# Side-chain replacements in a nanobody against a bacterial DUF5076 domain-containing protein

Target sequence: MHACPIPDAVLADDDAVEMLRVWTAEKTMYCSMKVGMYQETRKVSEEAVWGVILADVARQVSDALRQAYPDTETDSLAMVRDHFLNELRAPSLLSTEDAPPQCH

Starting nanobody: QWQLVESGGGLVQAGGSLRLSCTASGFISRLLIVGWYRQTAGNEREWVAAIDIGGGTNYADSVKGRFTISRDNAKNTVYLQMNSLKPEDTAVYYCAAEPLYGPPDRGTPDYWGQGTPVTVSS

Predicted starting complex, target first:
Amino acid sequence: MHACPIPDAVLADDDAVEMLRVWTAEKTMYCSMKVGMYQETRKVSEEAVWGVILADVARQVSDALRQAYPDTETDSLAMVRDHFLNELRAPSLLSTEDAPPQCH
Amino acid sequence: QWQLVESGGGLVQAGGSLRLSCTASGFISRLLIVGWYRQTAGNEREWVAAIDIGGGTNYADSVKGRFTISRDNAKNTVYLQMNSLKPEDTAVYYCAAEPLYGPPDRGTPDYWGQGTPVTVSS
């Protein structure tokens, strides 16, 4: 199993919370996440908080890419952001014409 | 290091207006909630208003309709527009904040500014 290591700062904090775990397995994506923590305890929009968390992840990924590949002049954050927004608008791997979403 | 710096306090006549500003700098974490508290001599600090990271606002009953909290993310600044001021609004006003990535079950501000005095004369 090829899990990413838990950062030392997380191991040292008794109050640390895992918010999201993402895996690639069986040629697809699996994830688990903690939902509702802010809305239920603080009455703050859960969507707003998750938007910020995902933006912080994007910045961390971009920083890691620049550190790993410092000889490129790519604006990693701008590219990550633009591709993220494009996928939200028009997912490249999904078609809604054959299997419309179910409603309750 | 982190700072919350209030400004805009002063002396104003009853019925007048003031706008307080709270500028945040040096924080290593996002702020979940930024709020205003006020304190008169010999009393505990009283919550006044708050704005959360999603833009939600809440007010103490004593200021609803007269005070408006707002935020300018580009300037890392939260404002408290105080209209129709009354002598009982006289206090030292404090900016306070809660971090996004802190323990969510505490519900009290972790960070406090130095305060800005407001005097409303009759």
């Amino acid at each position: 199993m090829h899990a990413c290591p838990i950062p030392d700062a997380v191991l040292a904090d008794d109050d640390a919370v895992e918010m999201l775990r993402v895996w690639t397995a069986e040629k697809t994506m699996y994830c688990s996440m903690k939902v509702g923590m802010y809305q239920e305890t603080r009455k703050v929009s859960e969507e707003a908080v998750w938007g910020v968390i995902l933006a912080d992840v994007a910045r961390q990924v971009s920083d890691a890419l620049r550190q790993a590949y410092p000889d490129t002049e790519t604006d990693s954050l701008a590219m990550v952001r633009d591709h993220f927004l494009n996928e939200l608008r028009a997912p490249s791997l999904l078609s809604t014409e054959d299997a419309p979403p179910q409603c309750h | 290091q982190w700072q919350l710096v209030e400004s805009g306090g002063g002396l104003v006549q009853a019925g007048g207006s003031l706008r307080l500003s709270c500028t945040a700098s040096g924080f290593i974490s996002r702020l979940l909630i930024v709020g205003w508290y006020r304190q008169t001599a010999g009393n505990e600090r009283e919550w006044v208003a708050a704005i959360d990271i999603g833009g939600g606002t809440n007010y103490a009953d004593s200021v609803k309709g007269r005070f408006t909290i707002s935020r300018d993310n580009a300037k890392n600044t939260v404002y408290l527009q105080m209209n129709s001021l009354k002598p009982e609004d006289t206090a030292v006003y404090y900016c306070a904040a809660e971090p996004l990535y802190g323990p969510p079950d505490r519900g009290t501000p972790d960070y406090w500014g130095q305060g800005t005095p407001v005097t409303v004369s009759s």

The target site is largely helical. M37, Y38, V49, V52, I53 and the loop residue V44 offer hydrophobic surface, alongside charged D15, R42, D56 and R59. Numbering is sequential along each chain, without an antibody scheme. All structures and binding effects here come from prediction, not measurement. Each variant is made from the running best, initially the starting nanobody.

## Y101F

Q: In brief, what is the binding consequence of Y101F?

A: A large predicted decline. In CDR3, Y101 rests against target I53 and hydrogen-bonds to target D56. Phenylalanine lacks the hydroxyl, a likely cause, though the variant cannot be placed reliably.

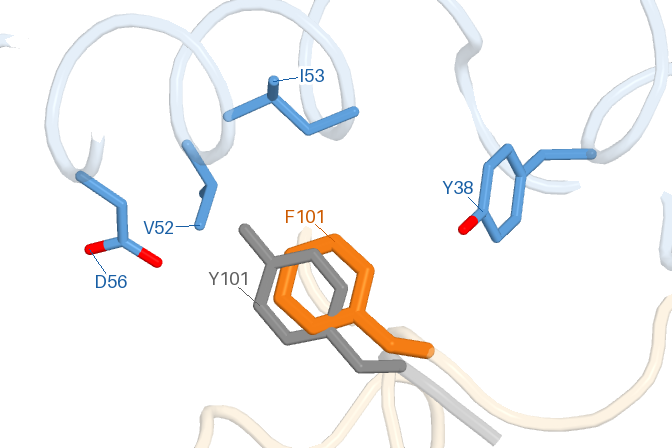
Y101F, with the old side chain gray, the new one orange, and target Y38, V52, I53 and D56 blue. Throughout, dashed lines are the polar contacts of just the one model drawn; the text follows the consensus of the predictions, so the two can differ.

## Y101M

Q: Would Y101M make binding worse or better?

A: Worse, by prediction. No dependable pose emerges, but methionine has neither the ring that meets target I53 nor a hydroxyl for target D56.

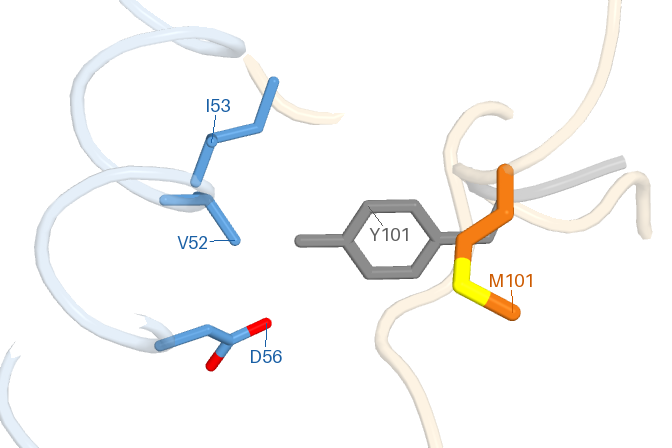
Y101M near target V52, I53 and D56.

## Y101F/G107A

Q: Does Y101F/G107A favour or disfavour binding?

A: It disfavours predicted binding. F101 keeps its contact with target I53 but loses the bond to D56, suggesting that packing alone is insufficient. CDR3 position 107 only grazes target R42, before and after.

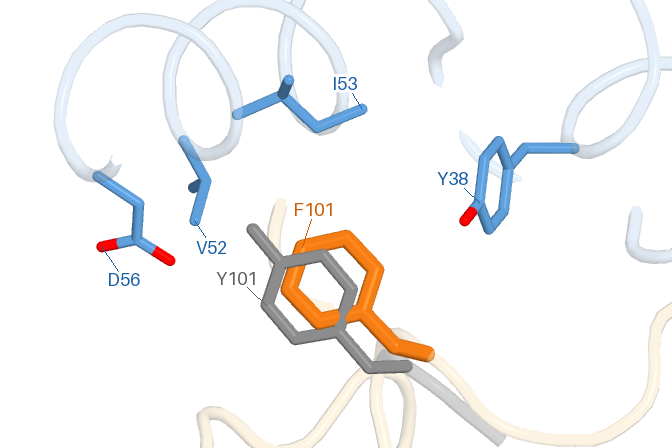
Y101F near target Y38, V52, I53 and D56.

## E98D/Y101R

Q: How would you characterise the effect of E98D/Y101R?

A: Strongly unfavourable in the model, with no trustworthy pose. Shortening E98 in CDR3 may strain its salt bridge to target R42, while arginine removes the ring at 101. Their shares cannot be separated.

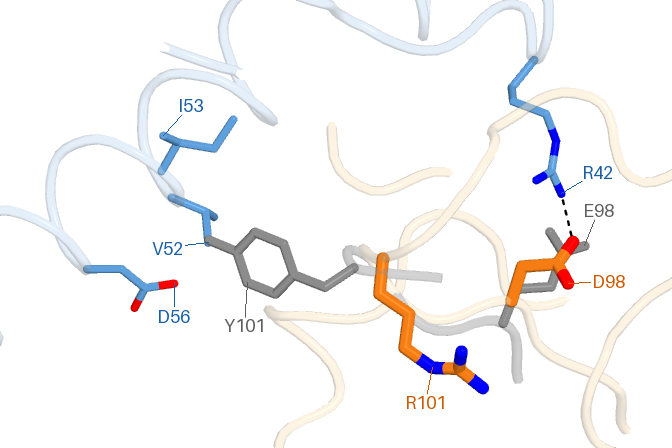
E98D/Y101R near target R42, V52, I53 and D56.

## I53Y

Q: Before I order I53Y, what does it do to binding?

A: Predicted binding suffers badly. The binder's I53, in CDR2, lies against target V52. Tyrosine may be too bulky there, although its placement is uncertain.

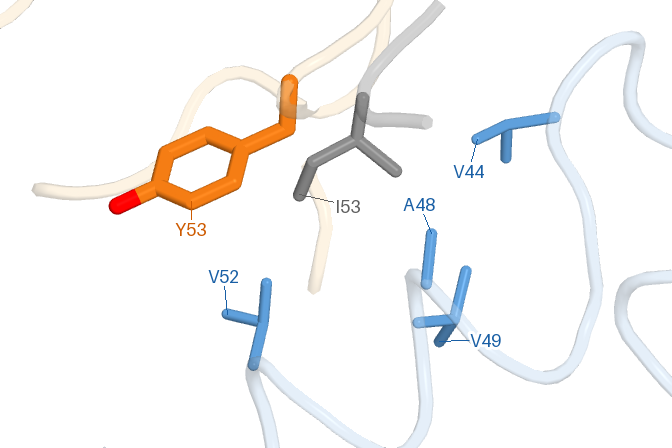
Binder I53Y near target V44, A48, V49 and V52.

## D52E

Q: Would I be glad or sorry to have ordered D52E?

A: Neither; computed binding is about the same. Both acids touch target V44 from CDR2, so the extra length seems tolerated. The starting design remains the running best.

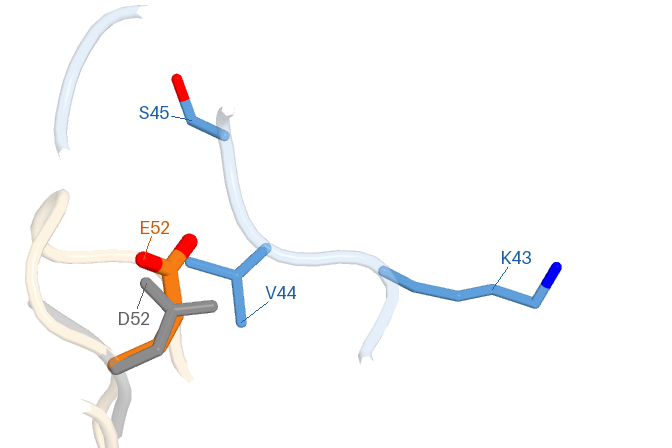
D52E near target K43, V44 and S45.

## P99D/G102D

Q: What is predicted for binding with P99D/G102D?

A: Improvement, and both replacements carry forward. Neither CDR3 position holds a steady target contact before or after. Elsewhere, binder I53 shifts from target V52 to V44, A48 and V49, and binder L100 stops packing against target Y38. Altered loop shape or charge may be responsible, but the contacts do not settle it.

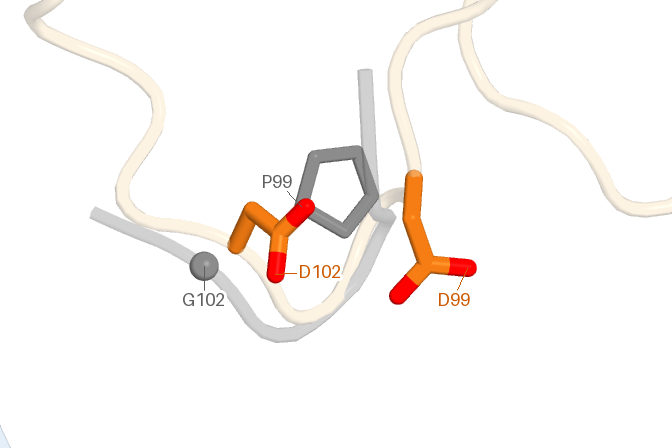
P99D/G102D, with no target residue close enough to draw.

## I53W

Q: Would I53W make a better or worse binder?

A: Far worse, as modelled, and without a reliable pose. Isoleucine now fits against target V44, A48 and V49. Like tyrosine, tryptophan probably needs more room than this patch offers.

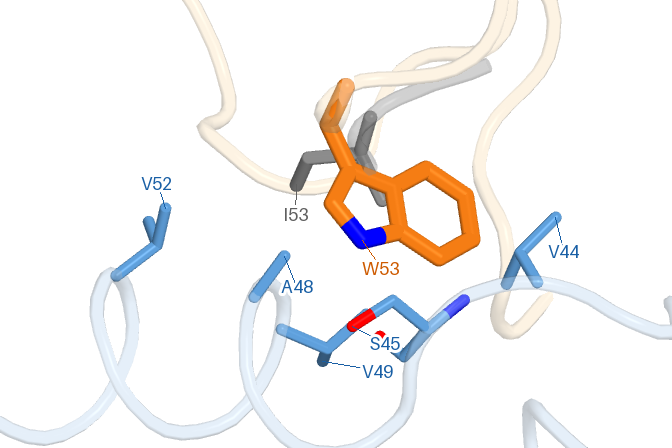
Binder I53W, laid onto the earlier design's pose, near target V44, A48, V49 and V52.

## R30W

Q: Is binding favoured or disfavoured by R30W?

A: It is predicted to be heavily disfavoured. R30 in CDR1 touches target V52 and forms a salt bridge with D56, despite the like charge of target R59 nearby. The new geometry is unresolved, but losing the bridge plausibly outweighs any relief of repulsion.

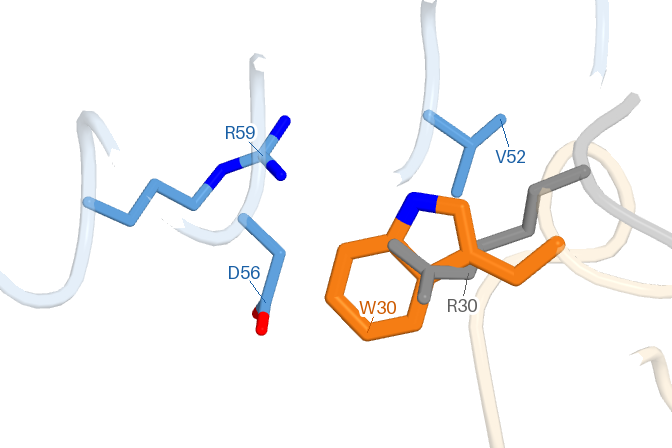
R30W near target V52, D56 and R59.

## Y101F/P104S

Q: What effect does Y101F/P104S have?

A: A very unfavourable one on computed binding. F101 again lacks the bond to target D56. In the same loop, position 104 gives up target M37 and merely brushes R42. Both losses may contribute.

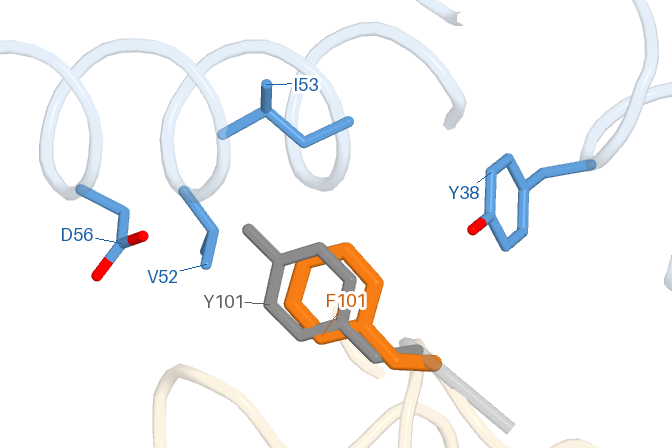
Y101F beside target Y38, V52, I53 and D56.

## D52F/I53Y

Q: Before D52F/I53Y goes on the order sheet, does it help or hurt?

A: It is expected to hurt greatly. Two rings replace CDR2 residues that meet target V44 and, for binder I53, also A48 and V49. No pose is convincing, so crowding is an inference; I53Y alone is already damaging in the starting design.

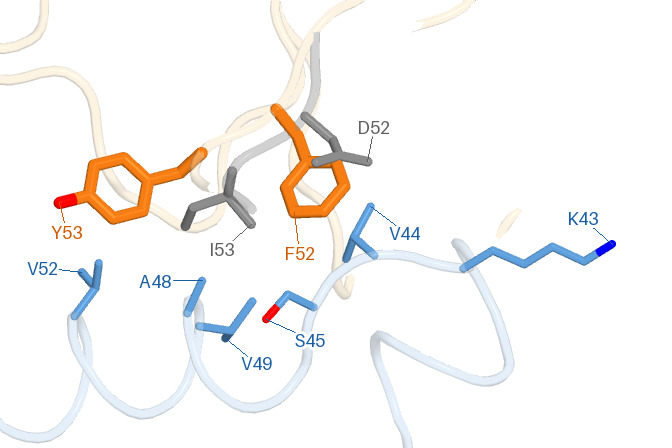
D52F/I53Y, laid onto the earlier design's pose, near target V44, A48, V49 and V52.

## I33R

Q: Binding-wise, how would I feel about ordering I33R?

A: Pleased; predicted binding improves, and R33 joins the running best. This CDR1 position trades contact with target V44 for a hydrogen bond to the backbone of target R42. That bond may help offset the closeness of two positive charges.

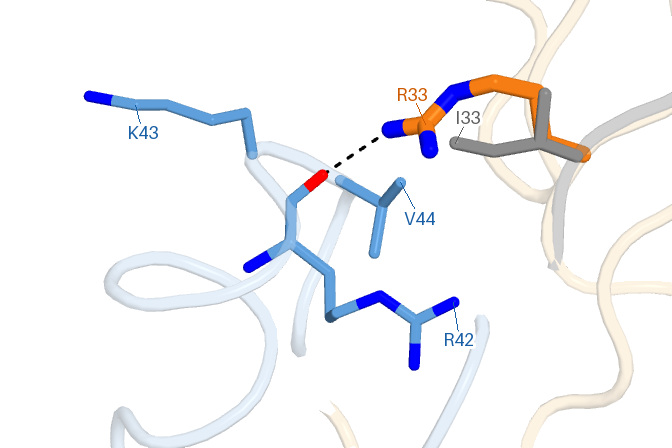
I33R near target R42, K43 and V44.

## L100I

Q: Briefly, what binding consequence does L100I have?

A: Essentially none is predicted, so L100 stays. This CDR3 residue keeps its backbone hydrogen bond to target Y38 and its contact with V52. Reaching target V49 as well brings no evident benefit.

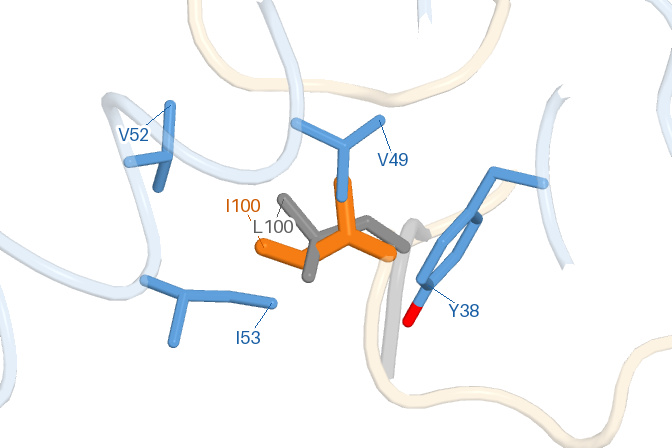
L100I near target Y38, V49, V52 and I53.

## P104F

Q: Hypothetically, is binding worse or better with P104F?

A: Better, by prediction, and F104 is kept. In the running best, proline leans on target R42. Phenylalanine reaches target D15, V17 and M37, and the binder backbone at 102 and 104 gains hydrogen bonds to R42. Neighbouring contacts shift too, with binder I53 leaving target V44 and V49. The ring probably covers more surface, while removing proline frees a backbone NH.

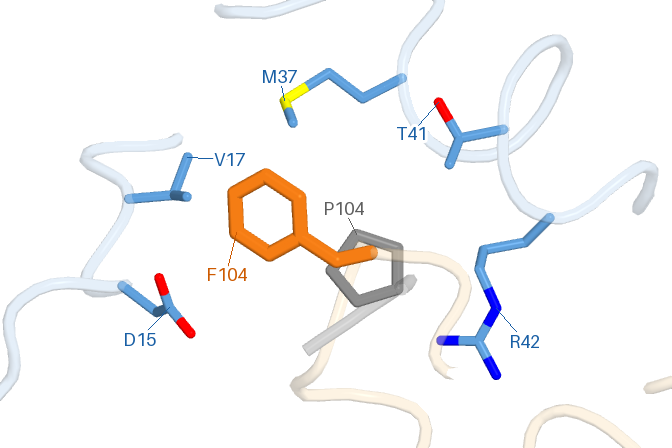
P104F near target D15, V17, M37, T41 and R42.

## G54R

Q: Does G54R work for or against binding?

A: Against it, in the model. G54 in CDR2 only skims target S45 and A48, whereas arginine touches and hydrogen-bonds to S45. These gains do not explain the decline; glycine's backbone freedom may matter.

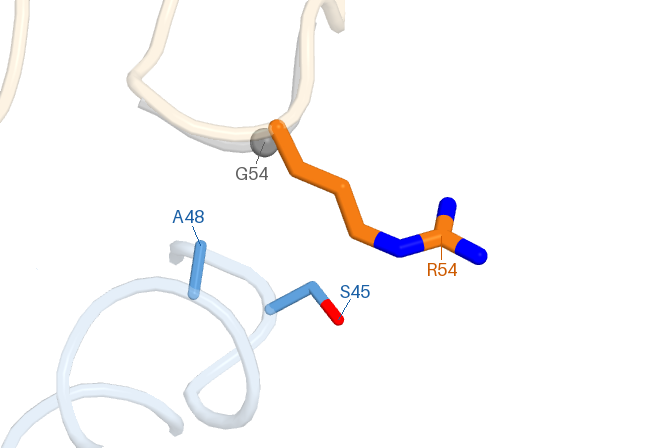
G54R near target S45 and A48.

## R33Y/G54Y

Q: How does R33Y/G54Y affect binding?

A: Very unfavourably, as computed. Y33 still bonds to the target R42 backbone and adds contact with V44. Y54 meets target S45 and A48, bonding to their backbones and that of E47. Binder D52 loses target V44. Replacing glycine may again be costly, but neither replacement is isolated.

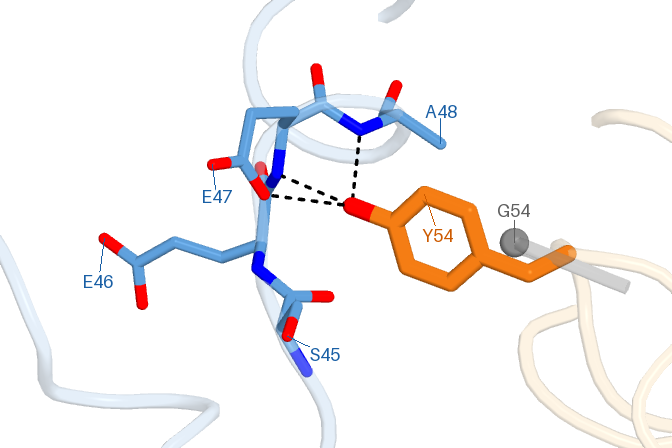
G54Y near target S45, E46, E47 and A48.

## D102E

Q: Before ordering D102E, should I expect help or harm?

A: Neither; it is predicted to be roughly neutral, and D102 stays. The bond to target R42 uses the binder's backbone, which may explain why either acid serves. Binder I53 regains target V44 and V49, while P103 loses target V17 and F104 loses target M37.

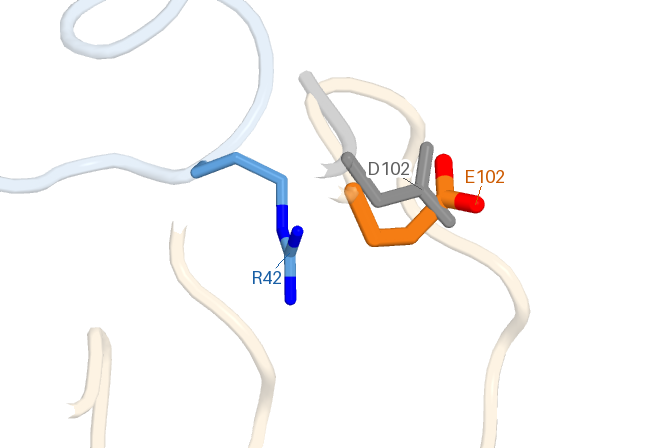
D102E near target R42.

## L100W

Q: Would I welcome or regret ordering L100W?

A: Probably regret it; modelled binding gets worse. Tryptophan keeps the backbone bond to target Y38 but exchanges target V49 for target I53. Binder Y101 gains a backbone bond to Y38 yet loses both target I53 and D56, suggesting that the larger neighbour displaces it.

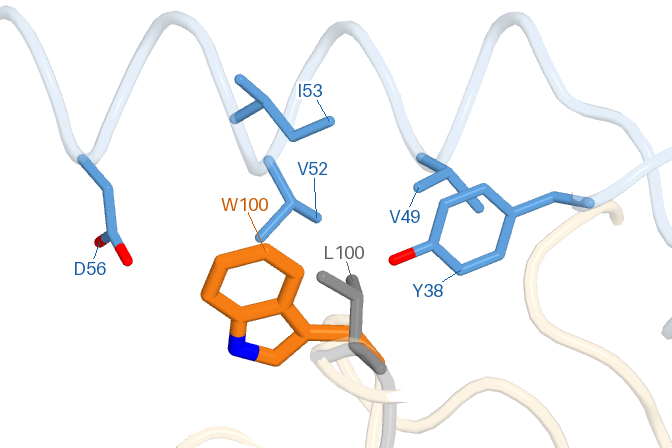
L100W near target Y38, V49, V52, I53 and D56.

## L32F

Q: In short, what follows for binding from L32F?

A: A steep predicted decline. L32 in CDR1 nestles against target Y38, R42 and V44. Phenylalanine keeps these and adds V49, while binder P103 loses target V17. The contacts hardly explain so large a drop; the ring may fit poorly.

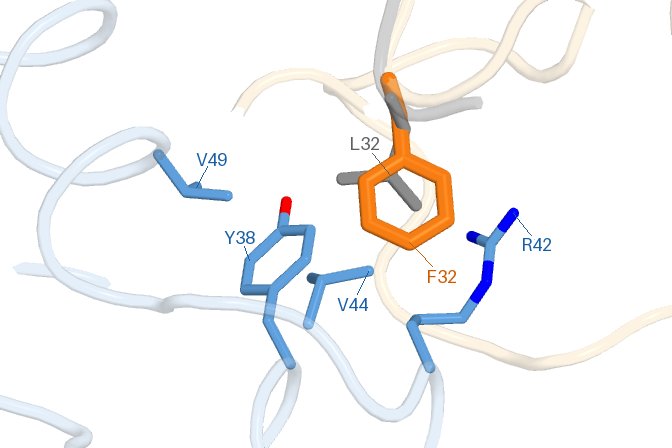
L32F near target Y38, R42, V44 and V49.

## I33R/P99D/G102D/P104F

The overall best carries these four replacements. It is predicted to bind far better than the start, with a confidently modelled interface.

Final sequence: QWQLVESGGGLVQAGGSLRLSCTASGFISRLLRVGWYRQTAGNEREWVAAIDIGGGTNYADSVKGRFTISRDNAKNTVYLQMNSLKPEDTAVYYCAAEDLYDPFDRGTPDYWGQGTPVTVSS

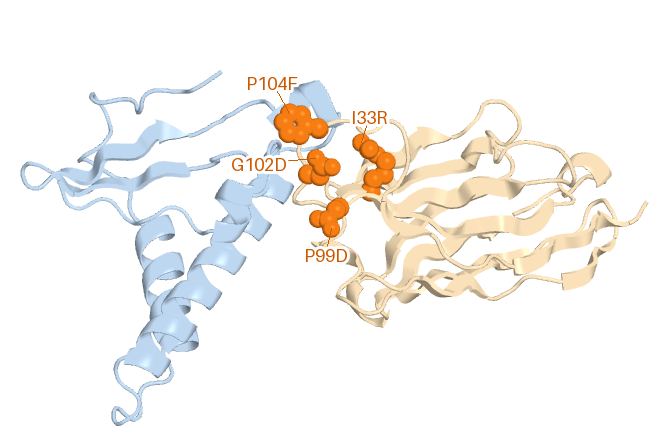
The final complex, with the target pale blue, the binder pale orange and the side chains that differ from the start as orange spheres.

## What this target wants from a binder

The predictions favour polar partners for target D56: arginine at binder position 30 and tyrosine at 101. Around target R42, they favour a design with a salt bridge from E98 and backbone-involving hydrogen bonds from R33, D102 and F104. The aspartates at 99 and 102 are supported as a pair.

On the hydrophobic surface, they favour moderate aliphatic side chains from the binder: L32, I53, and leucine or isoleucine at 100. An added ring suits position 104, facing target V17 and M37. They argue against aromatics at binder positions 30, 32, 53 and 100, large residues in place of G54, and giving up the Y101 hydroxyl. Extra contacts alone do not ensure better predicted binding.